The chemical problem here is to cover a surface that mixes charged and oily side chains without leaving its carboxylates buried and unpaired. The target is a bacterial ferrous iron transporter FeoA-like domain-containing protein, and the site spans acidic loops, hydrophobic helix residues and exposed strands. All the structures below, and every verdict on whether a mutation strengthens, weakens or maintains binding, come from computation rather than measurement.

Target sequence: MNCATFNNLMTSSVSLKEEYLIVPKNLSQAEINKEYMIKDVIADDKDIVDFLFTLGCFKGETITIISILAENFVITLKDARYSIDSELAAAVLL

Starting antibody Fv: VH: QITLKESGPTLVKPTQTLTLTCTFSGFSRSKSLRGVSWIRQPPGKALEWLASIYRNDRIYYNPSLKSRLTVTKDTSKNQVVLTMTNMDPVDTATYYCARTLFDARQYWGQGTLVTVSS VL: DIQMTQSPSSLSTSVGDRVTITCRASQDVDIVLAWYQQKPGKAPKLLIYDADYLQSGVASRFSGSGSGTDFTFTISSLQPEDVATYFCQQSYGYPWTFGQGTKLEIK

This is the structural model for those sequences.
Amino acid sequence: MNCATFNNLMTSSVSLKEEYLIVPKNLSQAEINKEYMIKDVIADDKDIVDFLFTLGCFKGETITIISILAENFVITLKDARYSIDSELAAAVLL
Amino acid sequence: QITLKESGPTLVKPTQTLTLTCTFSGFSRSKSLRGVSWIRQPPGKALEWLASIYRNDRIYYNPSLKSRLTVTKDTSKNQVVLTMTNMDPVDTATYYCARTLFDARQYWGQGTLVTVSS
Amino acid sequence: DIQMTQSPSSLSTSVGDRVTITCRASQDVDIVLAWYQQKPGKAPKLLIYDADYLQSGVASRFSGSGSGTDFTFTISSLQPEDVATYFCQQSYGYPWTFGQGTKLEIK
Repeated sequence: MNCATFNNLMTSSVSLKEEYLIVPKNLSQAEINKEYMIKDVIADDKDIVDFLFTLGCFKGETITIISILAENFVITLKDARYSIDSELAAAVLL
Repeated sequence: QITLKESGPTLVKPTQTLTLTCTFSGFSRSKSLRGVSWIRQPPGKALEWLASIYRNDRIYYNPSLKSRLTVTKDTSKNQVVLTMTNMDPVDTATYYCARTLFDARQYWGQGTLVTVSS
Repeated sequence: DIQMTQSPSSLSTSVGDRVTITCRASQDVDIVLAWYQQKPGKAPKLLIYDADYLQSGVASRFSGSGSGTDFTFTISSLQPEDVATYFCQQSYGYPWTFGQGTKLEIK
């Protein structure tokens, strides 16, 4: 392996791995006060998907966590605040 | 759709262990055991949260009572069980189980009065 | 623990009157506050969640407002069937805690 820069000058494969590792898989793993774009909403339970859609959690919408305490994620989405649990947050893919 | 019913003894002697069972019925295609909370209400007093167990098996106990409380679940029987040790007359209350939804909203069973006396 | 203080503890008023009940949290609970109605011998019934959202099937005369530490519950025009005890609950932090309740009666 050559000494292409480890400060991300080794671009193609390292960049992809770093980008994958930096982006949280879903909202339950995301940082507070950072804006994310919703990639998809996936859950085994249709009631979870239906509920998230009533809040406006659609692909391409932006979502931000305002606070997390235990199982409570207070989020803002389309200029409204909601409280959701960790299972709902995990259904929101980023 | 899903209903909850509390069952167990209505009279317990001081120092005994209380075991209460919350049974879910009325399943549809939804997963049945989302979040379940135990709450009690002493006669004429405010409600007191005891514990919550979530589908991901995380459990939270009221710190003031945690040494006396155990919550377990049996998904094959659609049951959540509360065990409370060393009962005292001050523990006389109506005990509720409640389904805790995705956003912490709670939908309560009818409750069962447990009296602790000699 | 987050203490919830409700005011008033009891209220007697007339059908058609506006009813206002307040709840104060000892710490910031953001919007994670619910209002429940409890009639004698019955389990509590959810009316308002996340401070100001009306639960499905609940009459529109009920409303909530507030965030942080100060919350208000309102019945815009009291009806005979609204005689009950009302209480708030924060579920932002553990332990979840309840207000002591407001007993509402009709003169």

Numbering is sequential along each chain. Antibody residues are marked heavy or light, and the template is the best design so far.

At the outset, heavy Arg34, Arg55 and Arg58 face the target's acids, while heavy Phe102 rests against target Ile48, Phe51 and Leu88. The light chain mainly covers the strands.

Step 1, light Val32→Tyr, is predicted to be strongly deleterious. This CDR-L1 valine sits against target Ser83, whereas the tyrosine variant has no reliable binding pose. The ring may be too large for a position so close to the strand.

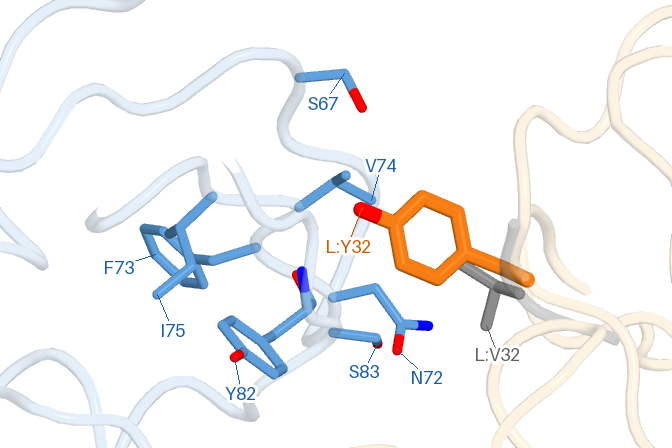
Light Val32→Tyr is overlaid on the template's pose near target Asn72, Val74 and Ser83, with the old side chain gray, the new one orange and target residues blue. In every panel, a dashed line is a polar contact in that particular model; the text goes by what most predictions agree on, which may be fewer bonds.

In step 2, light Val32→Gly scores far below the template. Glycine has no side chain to offer target Ser83, and the complex again cannot be modelled with confidence. Excess bulk cannot explain both results, so the valine probably supplies useful packing or steadies its loop.

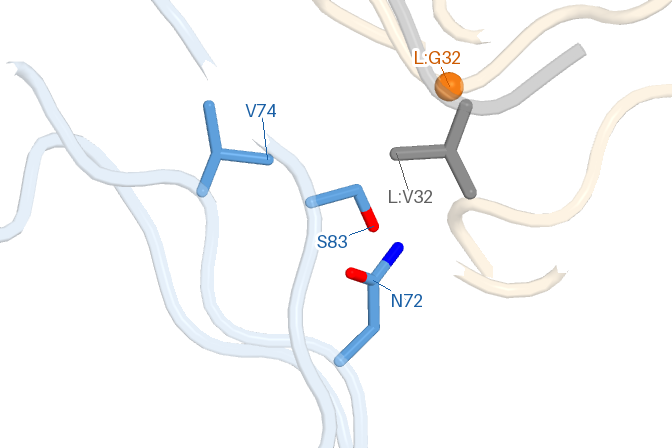
Light Val32→Gly is shown with target Asn72, Val74 and Ser83.

Heavy Arg34→His, step 3, is predicted to be neutral. The CDR-H1 arginine forms salt bridges with target Asp45 and Glu87. Histidine instead hydrogen-bonds to target Asp85 and Glu87 and leans on the latter, while the backbone of heavy Ser32 gains a hydrogen bond to target Asp47. One polar network seems to compensate for the other, and the template keeps arginine.

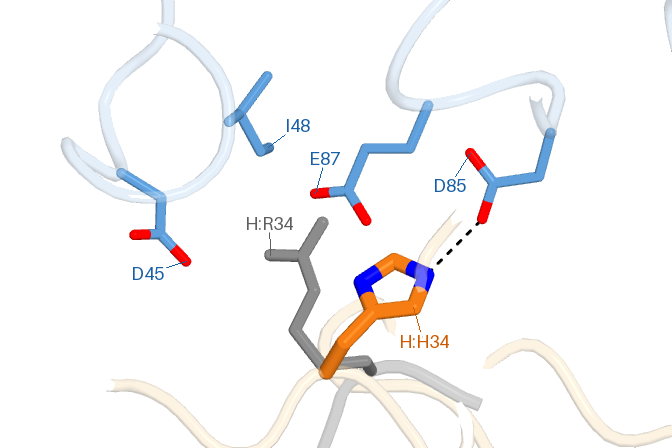
Heavy Arg34→His appears among target Asp45, Ile48, Asp85 and Glu87.

Step 4, heavy Arg55→Ser/heavy Arg105→Asn, is computed to be highly unfavorable. In the template, heavy Arg55 of CDR-H2 makes a salt bridge with target Glu87, and heavy Arg105 of CDR-H3 grazes target Phe51. The variant's placement is uncertain. Removing positive charges beside an acidic surface is a plausible cause, but this step cannot divide the blame.

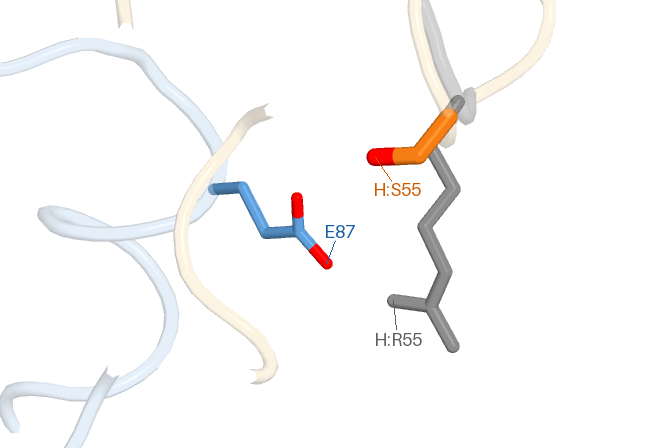
Heavy Arg55→Ser is overlaid on the template's pose beside target Glu87.

Light Val32→Asn, in step 5, is expected to hurt badly. Asparagine is close to valine in size, yet no dependable pose emerges to replace the contact with target Ser83. Taken with tyrosine and glycine, this suggests a need for a compact, branched, nonpolar side chain.

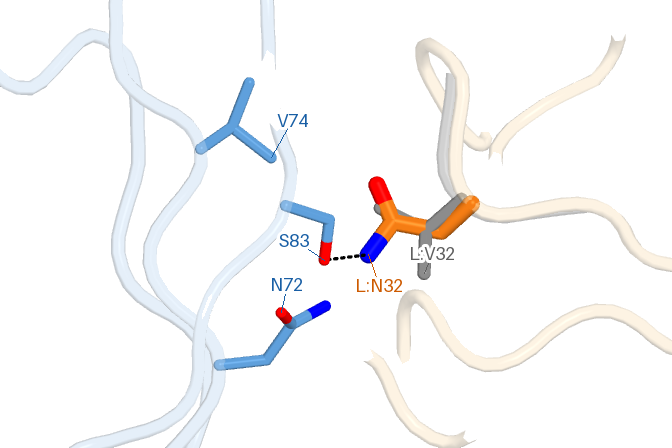
Target Asn72, Val74 and Ser83 are drawn around light Val32→Asn.

Step 6, heavy Arg105→Met, is inferior by the score. Methionine might seem a reasonable neighbor for target Phe51, which the arginine only brushes, but the variant cannot be placed confidently. That faint contact hardly explains the loss, so longer-range attraction to the target's acids may matter.

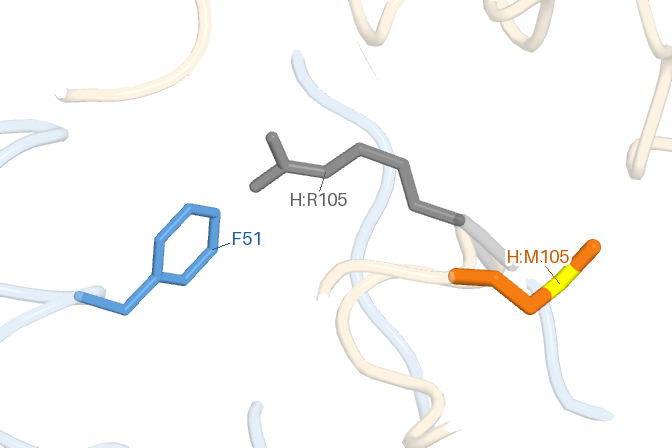
Heavy Arg105→Met is shown next to target Phe51.

In step 7, heavy Arg34→Tyr/light Gly93→Leu is predicted to be severely deleterious. Tyrosine cannot reproduce the salt bridges to target Asp45 and Glu87, and leucine adds bulk in CDR-L3 where glycine just reaches target Leu69. There is no trustworthy pose, and either mutation or both could be responsible.

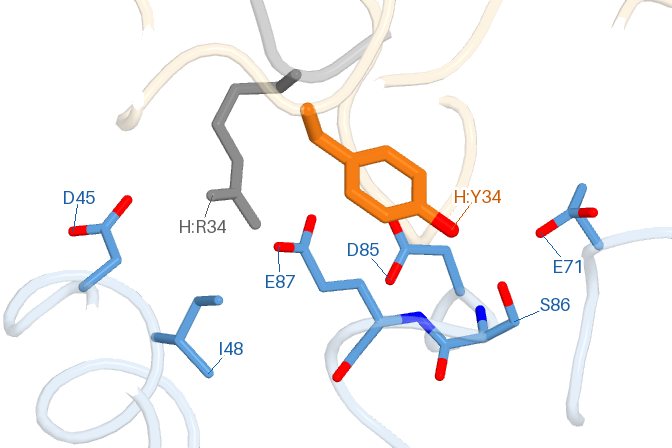
Heavy Arg34→Tyr is overlaid on the template's pose near target Asp45, Ile48, Asp85 and Glu87.

Step 8, light Ile31→Arg, scores far below the template. The CDR-L1 isoleucine lies against target Arg81 and Tyr82, while the variant has no well-defined arrangement on the target. The likely trouble is trading nonpolar packing for a positive charge beside another arginine.

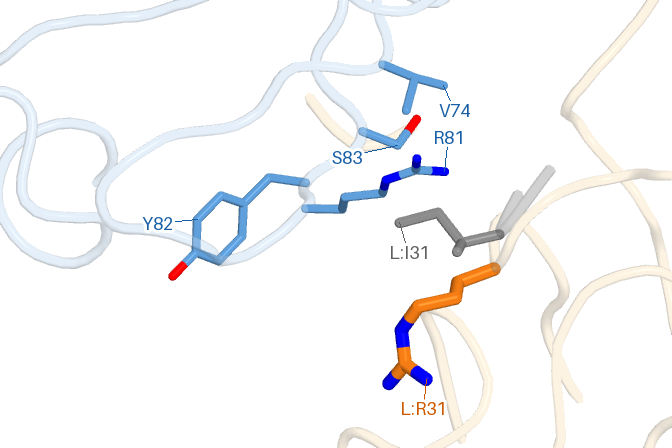
Light Ile31→Arg appears with target Val74, Arg81, Tyr82 and Ser83.

Heavy Leu33→His, step 9, is predicted to be beneficial and enters the template. Neither side chain at this CDR-H1 position makes a persistent target contact. Elsewhere, hydrogen bonds from the light Ser91 backbone to target Asn72 and from light Tyr92 to target Ser67 disappear. The contacts do not explain the gain, though an effect on loop shape is possible.

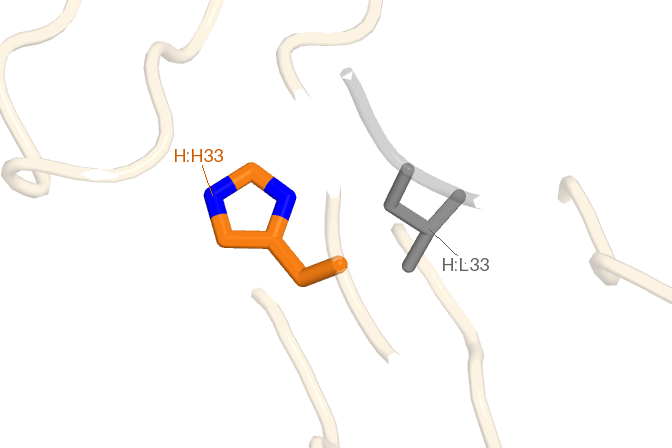
Heavy Leu33→His is shown with no target residue near enough to draw.

Step 10, heavy Tyr60→Val/heavy Tyr107→Phe, is computed to be unfavorable against the updated template. Heavy Tyr60 in CDR-H2 covers target Ala70 and Glu71 and hydrogen-bonds to the glutamate, while heavy Tyr107 in CDR-H3 skims target Asp47. Neither replacement keeps a lasting contact. The pose shifts, bringing heavy Arg58 against target Glu71 and restoring the light Ser91 bond to target Asn72. Losing heavy Tyr60 looks the costlier change, but it is not tested alone.

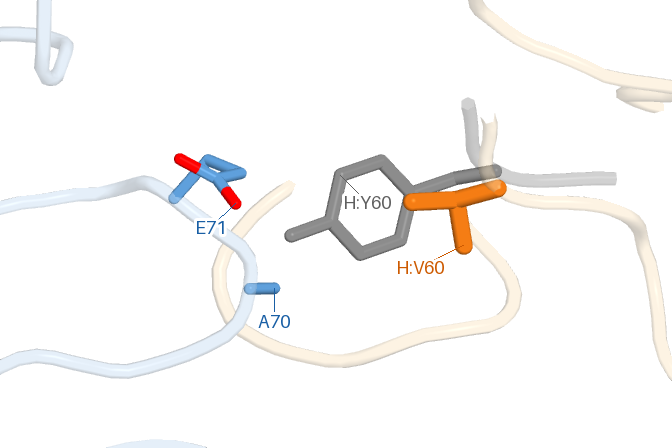
Heavy Tyr60→Val is drawn beside target Ala70 and Glu71.

In step 11, heavy Arg105→Asn is expected to hurt greatly. In the current template the arginine rests against target Asp47, and with asparagine no convincing pose is found. Since methionine also fares poorly here, the position appears to need positive charge as well as reach.

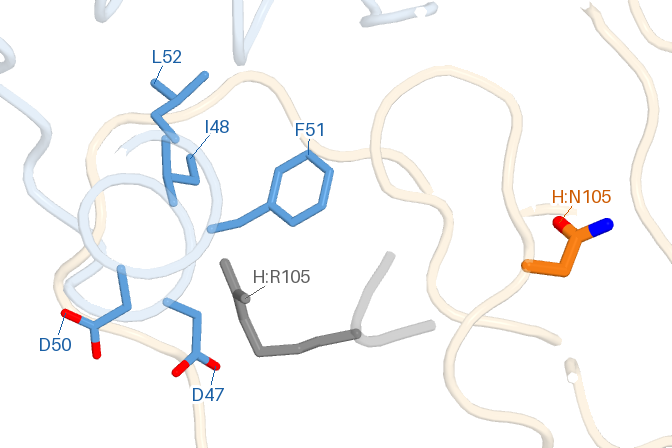
Heavy Arg105→Asn is overlaid on the template's pose near target Asp47, Ile48, Asp50 and Phe51.

Light Asp30→Ile, step 12, scores about level with the template. This CDR-L1 position gives up a salt bridge to target Arg81 for nonpolar contact with target Val74, and light Tyr92 regains its hydrogen bond to target Ser67. The exchange seems roughly even, and aspartate stays.

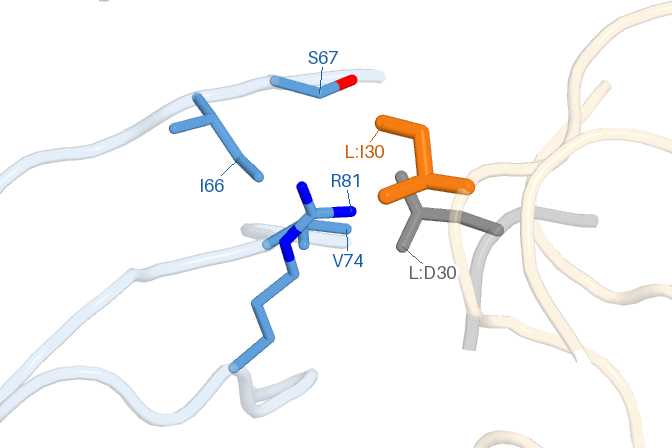
Light Asp30→Ile is shown with target Ile66, Ser67, Val74 and Arg81.

Step 13, heavy Ser30→Leu, is predicted to be deleterious. Although this CDR-H1 serine hydrogen-bonds to target Asp47 in the starting design, it has no stable partner in the current template, and leucine finds none. The pose moves: heavy Arg34 pairs with target Asp85, light Asp30 hydrogen-bonds to target Ser67 and light Ile31 meets target Val74, but heavy Tyr60 leaves target Ala70. The cost is probably indirect, and it comes despite the added contacts.

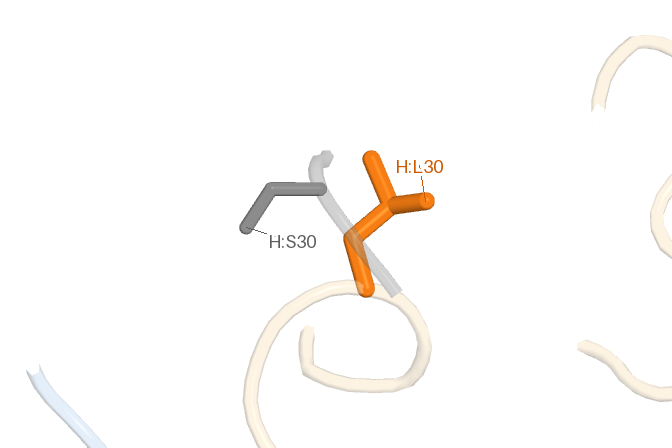
Heavy Ser30→Leu is shown with the old binder overlaid on the new pose and no target residue within drawing range.

Heavy Gly35→Arg, in step 14, is superior by the score and is carried forward. Where glycine makes no consistent contact, arginine reaches from CDR-H1 to form a salt bridge with target Asp85. Heavy Leu101 also settles against target Asp45 and Ile48. Pairing another target carboxylate plausibly accounts for the gain.

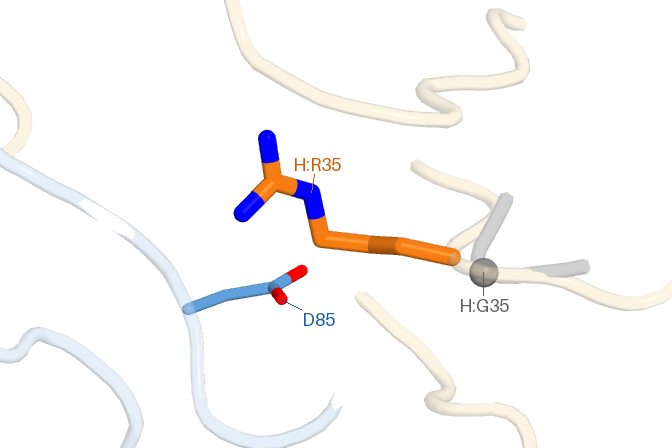
Heavy Gly35→Arg appears with target Asp85.

Step 15, heavy Asp103→Pro/light Tyr53→Arg, is computed to be favorable, and both mutations join the template. In CDR-H3, an aspartate in marginal contact with target Ser83 becomes a proline lying against target Phe51. In CDR-L2, arginine keeps the tyrosine's contact with target Tyr82 but loses its hydrogen bond to the target Arg81 backbone. Heavy Leu101 also leaves target Asp45, and heavy Phe102 leaves target Ile48. New packing, a stiffer loop or a more positive net charge could each contribute, and neither mutation can be credited alone.

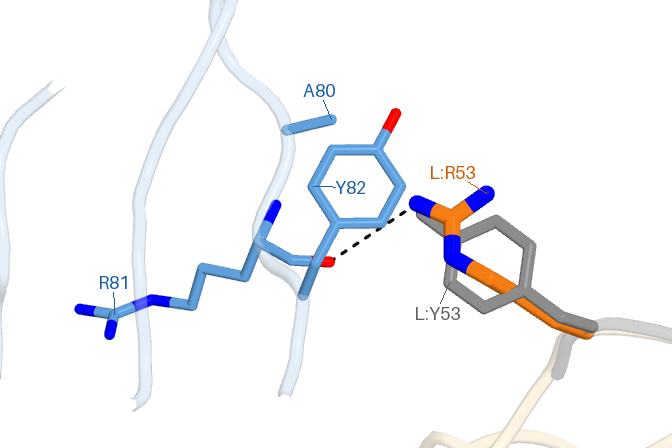
Light Tyr53→Arg is drawn with target Ala80, Arg81 and Tyr82.

The best design overall carries heavy Leu33→His/heavy Gly35→Arg/heavy Asp103→Pro/light Tyr53→Arg. It scores far above the start, and its interface is predicted with confidence.

Final sequence: VH: QITLKESGPTLVKPTQTLTLTCTFSGFSRSKSHRRVSWIRQPPGKALEWLASIYRNDRIYYNPSLKSRLTVTKDTSKNQVVLTMTNMDPVDTATYYCARTLFPARQYWGQGTLVTVSS VL: DIQMTQSPSSLSTSVGDRVTITCRASQDVDIVLAWYQQKPGKAPKLLIYDADRLQSGVASRFSGSGSGTDFTFTISSLQPEDVATYFCQQSYGYPWTFGQGTKLEIK

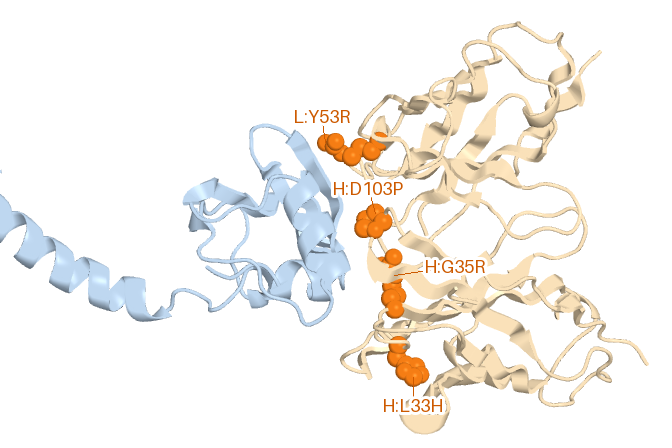
The whole final complex is shown with the target pale blue, the binder pale orange and side chains that differ from the start as orange spheres.

The predictions favor a heavy chain that meets the target's acids with long, positive side chains. In the final model, heavy Arg34 pairs with target Asp44, Asp45 and Glu87, heavy Arg55 with target Asp44 and Glu87, heavy Arg58 with target Glu71, and heavy Arg105 with target Asp47. Histidine is tolerated at heavy 34. Heavy Arg35 is favored too, although its bridge to target Asp85 is not among the final contacts, and heavy His33 helps for reasons that remain unclear.

Alongside those charges, the models use rings for packing: heavy Phe102 and Pro103 on target Phe51, heavy Tyr54 and Tyr60 at target Glu71, and light Tyr92 on target Leu69 and Val74. Over the strands they prefer branched, nonpolar residues at light 31 and 32, while light 30 accepts either aspartate or isoleucine. They argue against removing the charge at heavy 105, placing leucine at heavy 30, or making light Val32 much larger, smaller or polar. Positive charge also has to suit its neighbors, since arginine at light 31, beside target Arg81, is strongly disfavored.